The target, an NTPase from Spirochaetales: MVAARDGGKTTRLKQLIEQAQHAGLKVSGVIALANPEKTWYRLKDLSSTESRLALSSQINLGTERIGRFSISSDVFAWANALIEQSMATTELIVFDEIGKLELQGGGLAPSFRKALDETSCNILASVRDEHVEAVLKCFAIDASHLSIVKVEKEE

The starting minibinder, 69 residues long: MKIVRMELKNESGKKYILQFVYDEETGLLYVQEVESLEEAEAKAETLDSSPDTIVFGFDEPLIAVKKER

The site centers on the target strand from Asn122 to Ser126, which pairs with the binder's fifth strand. Around it lie a target helix bearing Arg12, Leu13 and Leu16, and loops bearing Leu25 and Glu91. All structures here are computed, and each change in binding is a prediction of how good a variant's interface is, not a measurement. Each candidate is made from and compared with the reference, the best design so far.

Q: What does L8I do in the binder's first strand?

A: It is predicted to weaken binding. Leu8 rests against target Leu25, Glu91 and Asn122, whereas Ile8 only grazes target Arg12 and Val149 in a shifted pose. Both side chains are hydrophobic, so shape probably matters here: isoleucine branches closer to the backbone.

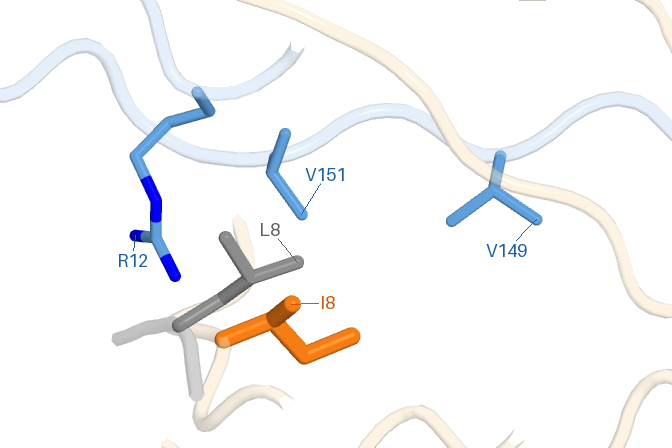
L8I, with the old side chain in gray, the new one in orange, and target Arg12, Val149 and Val151 in blue. The close-ups each come from a single predicted structure, whose polar contacts are dashed; the description keeps to bonds found in a majority of the models.

Q: How does I54Q, in the fourth strand, fare?

A: It scores far below the reference. Ile54 lies along the target helix at Arg12, Gln15, Leu16 and Gln19, and with Gln54 the binder cannot be placed reliably. A polar amide is likely a poor cover for target Leu16 and the nonpolar stems of its neighbors.

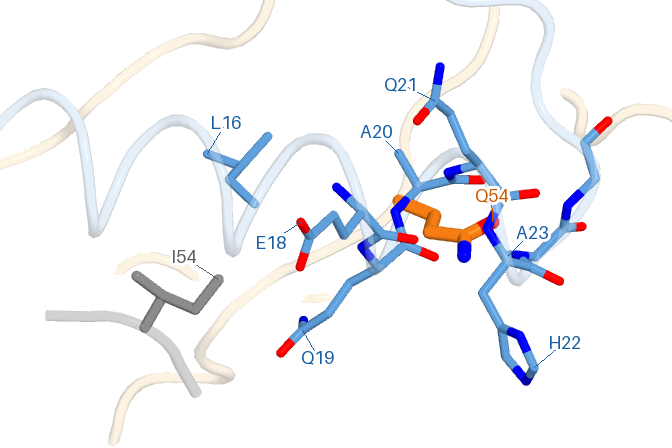
I54Q with target residues including Leu16, Gln19 and Ala23.

Q: What about L29D, in the third strand?

A: This mutation is computed to be highly unfavorable. Leu29 has no consistent target contact, so lost contacts do not explain why the pose becomes uncertain. Aspartate may disturb the binder's own fold by putting a charge among hydrophobic side chains.

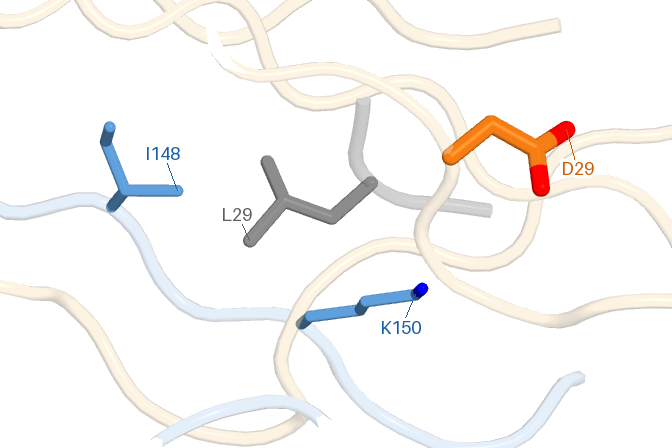
L29D with target Ile148 and Lys150.

Q: What happens with L29E and V31L together in that strand?

A: The pair comes out far behind in the prediction. Val31 had touched target Leu16, and the candidate has no dependable pose. A negative charge at position 29 is again suspect, but its effect cannot be separated from that of the larger Leu31.

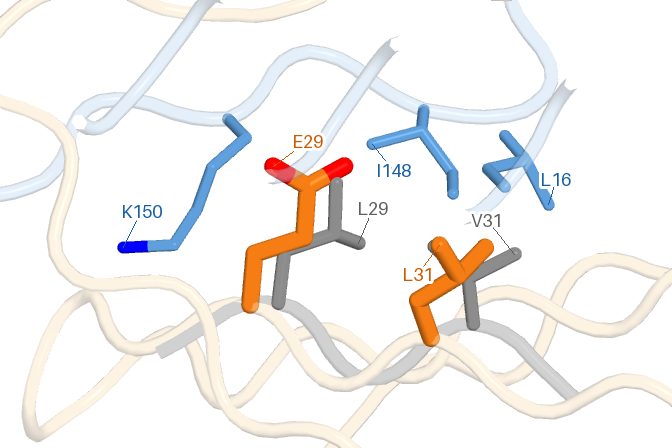
L29E and V31L with target Leu16, Ile148 and Lys150.

Q: How does the loop mutation E25Y compare?

A: It is predicted to be neutral, and the reference stays. Neither Glu25 nor Tyr25 keeps up a contact with the target, which may be why such different side chains serve equally.

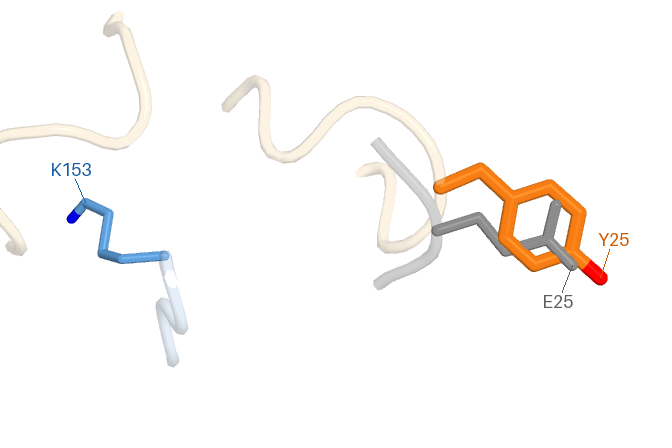
E25Y with target Lys153.

Q: What does K66P do, just past the fifth strand?

A: It is predicted to strengthen binding and is carried forward. Lys66 leaned on target Leu146, while Pro66 meets target His145. Binder Lys2 and Glu7 gain hydrogen bonds to the target, although binder Lys67 loses those to Ala115 and Leu116. Proline restricts the backbone and may steady the end of the paired strand.

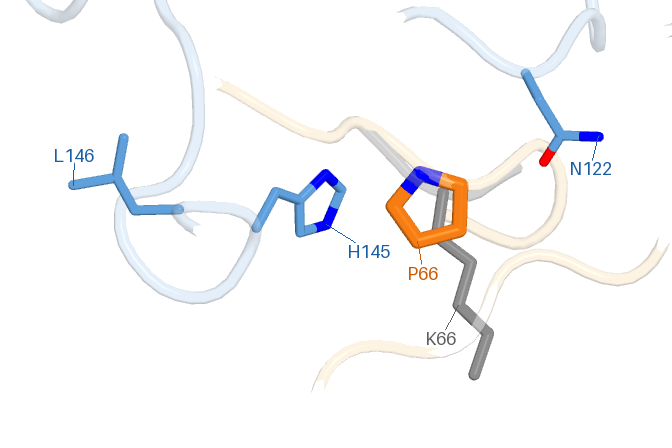
K66P with target Asn122, His145 and Leu146.

Q: And D52Q, in the loop before the fourth strand?

A: This candidate scores below the new reference. Asp52 only brushes target Gln19, whereas Gln52 hydrogen-bonds to the target backbone at Thr119, Ile123 and His145. Those bonds belong to a different pose, so they do not simply add to the existing interface.

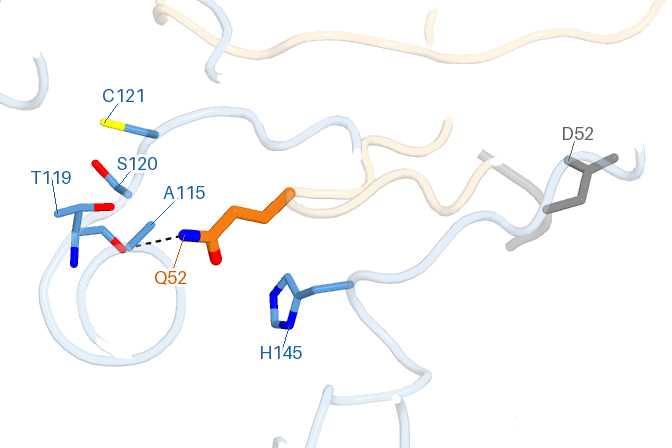
D52Q with target residues including Thr119 and His145.

Q: What comes of pairing Y22R in the second strand with A64G in the fifth?

A: The combination is predicted to be strongly deleterious. Tyr22 had rested on target Ser147 and Ile148, and Ala64 lightly touched the central target strand. The binder now docks differently, with Arg22 forming a salt bridge to target Glu91 and the Gly64 backbone bonding to target Tyr41. Lost aromatic packing, a floppier strand, or both could be responsible.

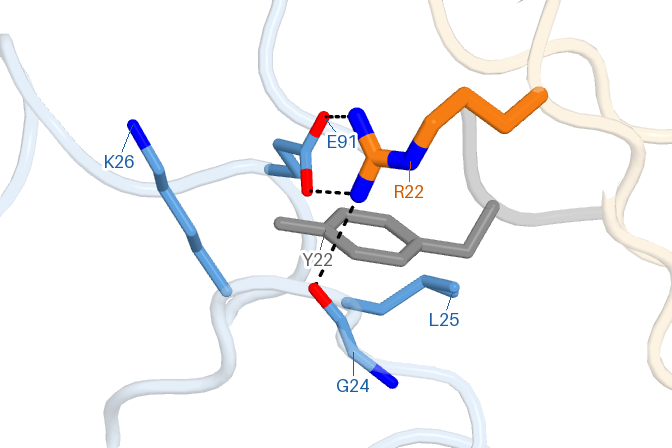
Y22R with target Gly24, Leu25, Lys26 and Glu91.

Q: How do the loop mutation P61L and the fifth-strand mutation V65N fare together?

A: They come out behind in the prediction. The pose changes, though Leu61 retains proline's backbone hydrogen bond with target Val127. Val65 sat against target Leu116 and paired with Ile123, both of which Asn65 merely skims. Asparagine may suit this nonpolar spot poorly, but neither mutation is tested alone.

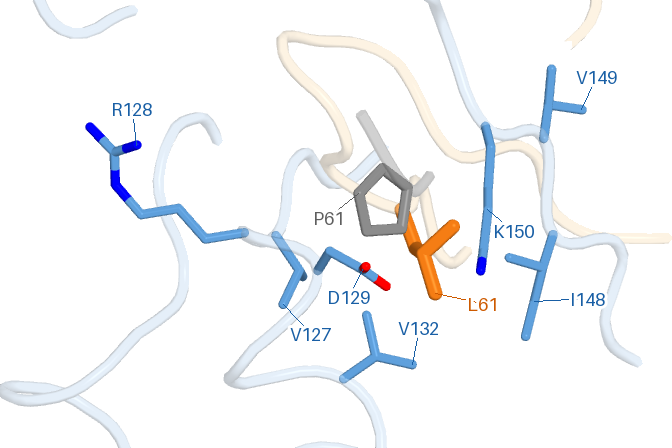
P61L with target residues including Val127, Val132 and Ile148.

Q: What about M6R in the first strand with A64Y in the fifth?

A: Predicted binding is much weaker. Met6 had packed against target Asn122, with Ala64 close to target Ile123 and Leu124, and now no trustworthy pose emerges. Either the new charge or the bulky ring could disrupt the fit along that strand.

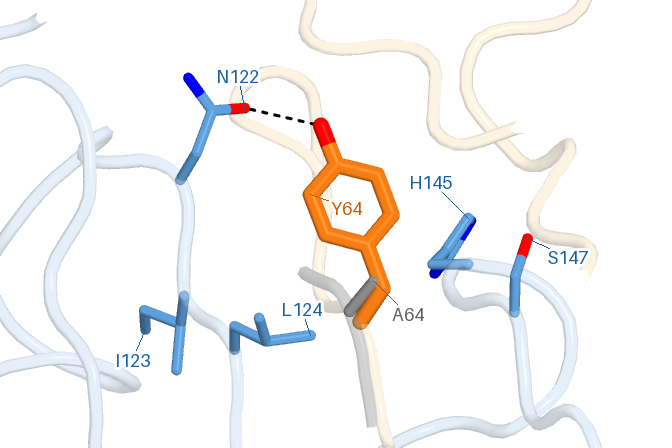
A64Y with target residues including Ile123, Leu124 and His145.

Q: What does the charge reversal K9E do in the binder's first strand?

A: It is computed to be very unfavorable. Binder Lys9 hydrogen-bonds through its backbone to target Glu91, while Glu9 hardly reaches that residue and the pose shifts. Although the bond does not use the side chain, repulsion between two glutamates could plausibly break it.

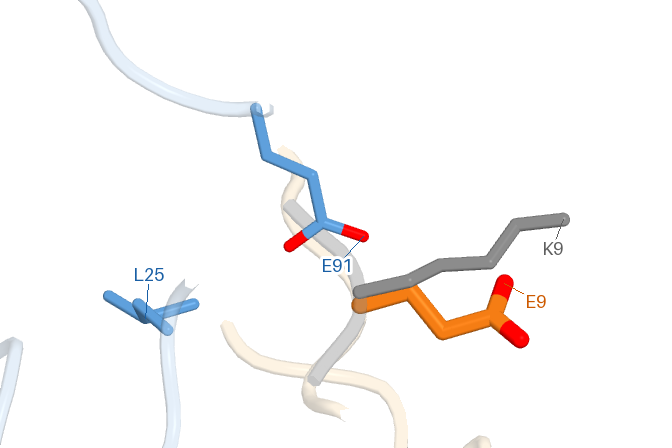
K9E with target Leu25 and Glu91.

Q: How does A64H, in the fifth strand, do on its own?

A: It scores below the reference. Ala64 makes glancing contact with target Ile123, Leu124 and His145 through Ser147, whereas His64 finds no lasting partner in a changed pose. There may be too little room for a ring where alanine fits.

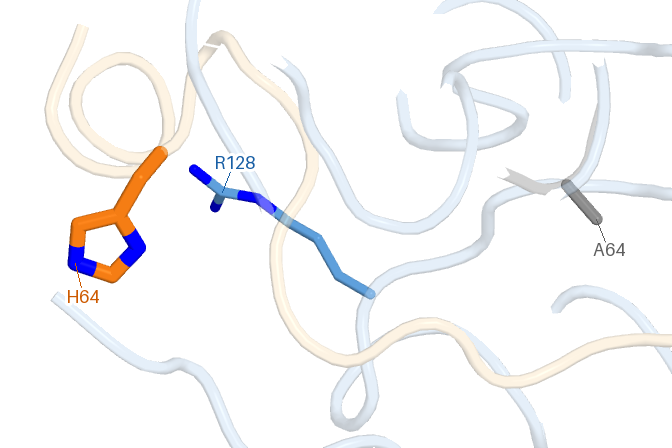
A64H with target Arg128.

Q: What is the effect of L8Q, in the first strand?

A: It is predicted to weaken binding greatly. Leucine's packing with target Leu25, Glu91 and Asn122 gives way to faint contacts with Arg12, Val151 and Glu152 in another pose. Taken with L8I, this suggests that the patch needs both leucine's shape and its nonpolar character.

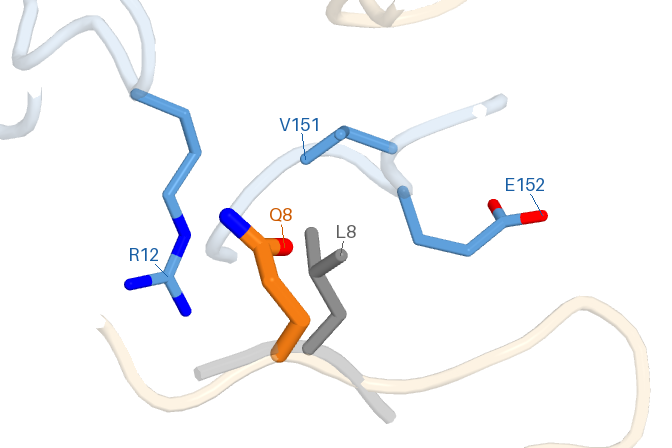
L8Q with target Arg12, Val151 and Glu152.

Q: What happens when E7N in the first strand joins F58P in the loop after the fourth?

A: The candidate comes out ahead in the prediction, and both mutations enter the reference. Asn7 keeps the backbone hydrogen bond that Glu7 made to target Asn122, and Pro58, like Phe58, scarcely meets the target. Binder Met6 gains packing with target Leu92, while binder Arg69 loses hydrogen bonds. These contacts offer no clear explanation, and neither mutation can be credited alone.

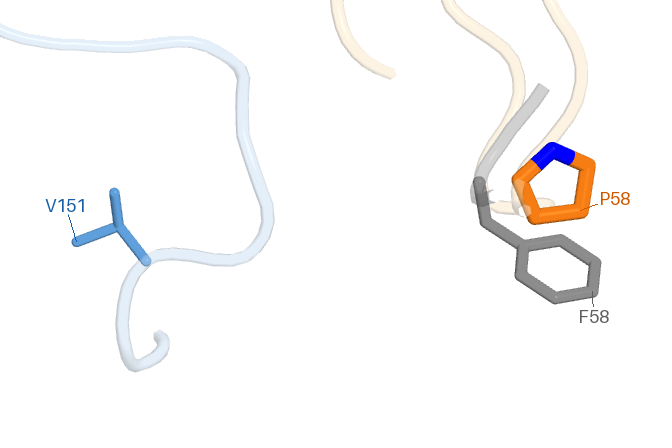
F58P with target Val151.

Q: How does K67Y, in the binder's tail, compare?

A: It scores about level with the reference and is not kept. Like Lys67, Tyr67 lies against target Ser120 and Cys121 and bonds through its backbone to Asn122. Its extra packing with target Thr119 and Asn122 brings no evident benefit.

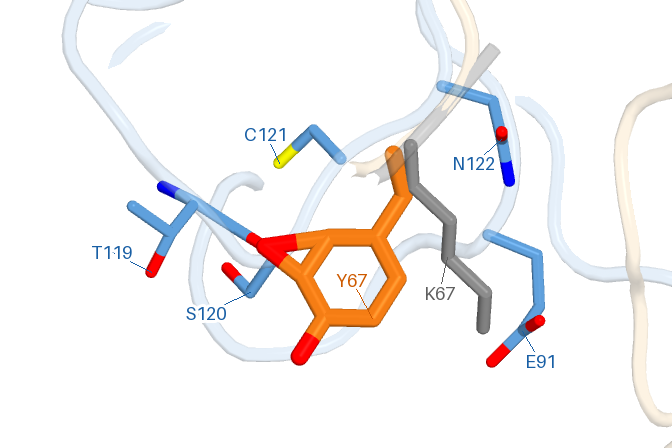
K67Y with target Glu91 and Thr119 through Asn122.

Q: What does M6N do in the first strand?

A: It is predicted to be severely deleterious. Met6 nestles against target Leu92 and Asn122, and with Asn6 the binder's placement becomes uncertain. A short polar side chain probably cannot replace that hydrophobic contact, a reading that also fits the candidate containing M6R.

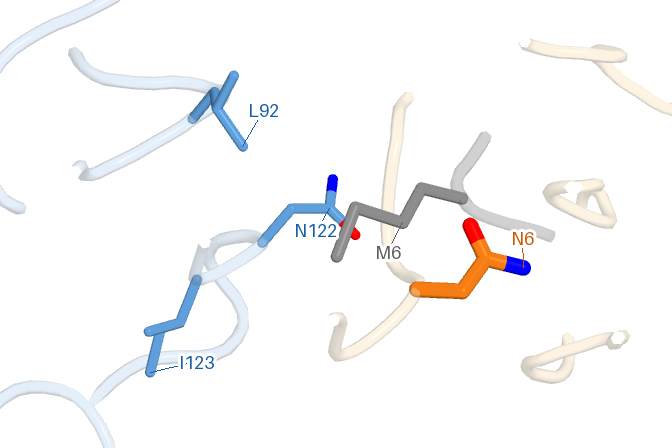
M6N with target Leu92, Asn122 and Ile123.

Q: What about L62F, in the fifth strand?

A: It is computed to be favorable and is carried forward. Phe62 keeps leucine's contacts with target Leu124 and Ser126, reaches target Lys9 and Leu13, and adds a backbone hydrogen bond with target Ile148. Binder Ile63 also gains packing, while Ile54 and Phe56 lose some. The larger ring seems to fill space between the target's strand and helix.

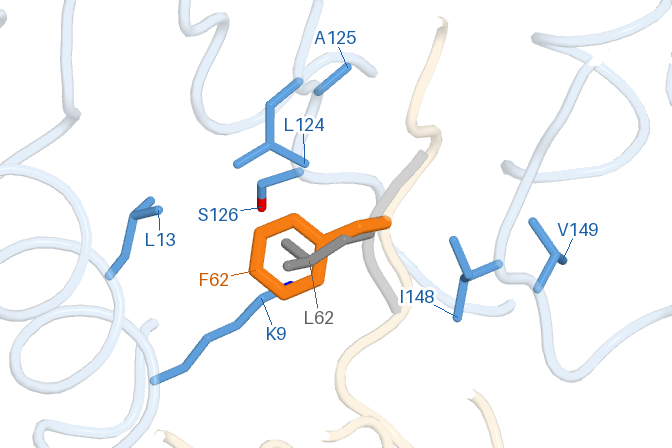
L62F with target residues including Lys9, Leu13, Leu124 and Ser126.

The best design overall carries E7N, F58P, L62F and K66P. It scores far above the start, and its interface is predicted with confidence.

Its sequence: MKIVRMNLKNESGKKYILQFVYDEETGLLYVQEVESLEEAEAKAETLDSSPDTIVFGPDEPFIAVPKER

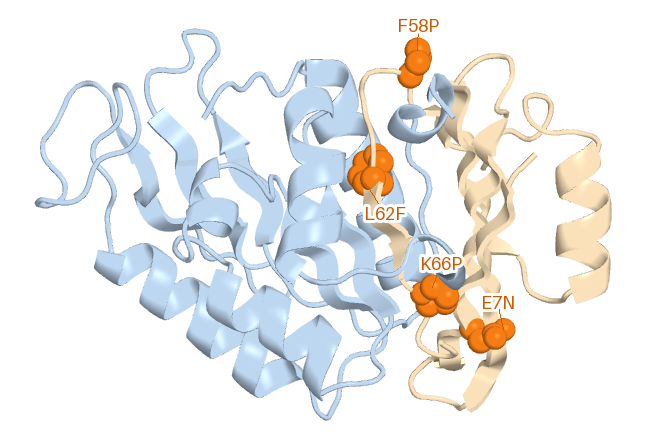
The final complex, with the target in pale blue, the binder in pale orange, and side chains that differ from the start as orange spheres.

For this target, the predictions favor backbone pairing surrounded by well-fitted hydrophobic side chains. Binder Pro61, Ile63 and Val65 hydrogen-bond to target Val127, Ala125 and Ile123. Along that binder stretch, the preferred choices are an aromatic ring at 62, a small alanine at 64 and proline at 66. On the flanks, binder Met6 and Leu8 cover the target patch of Leu25, Leu92 and Asn122, while Ile54 and Phe56 cover the target helix and Glu60 forms a salt bridge with its Arg12.

Binder positions 25 and 67 tolerate tyrosine without gain. The predictions argue against polar side chains at binder positions 6, 8 and 54, isoleucine at 8, a bulky ring at 64, glutamine at 52, and a negative charge either at 29 or at 9, beside target Glu91.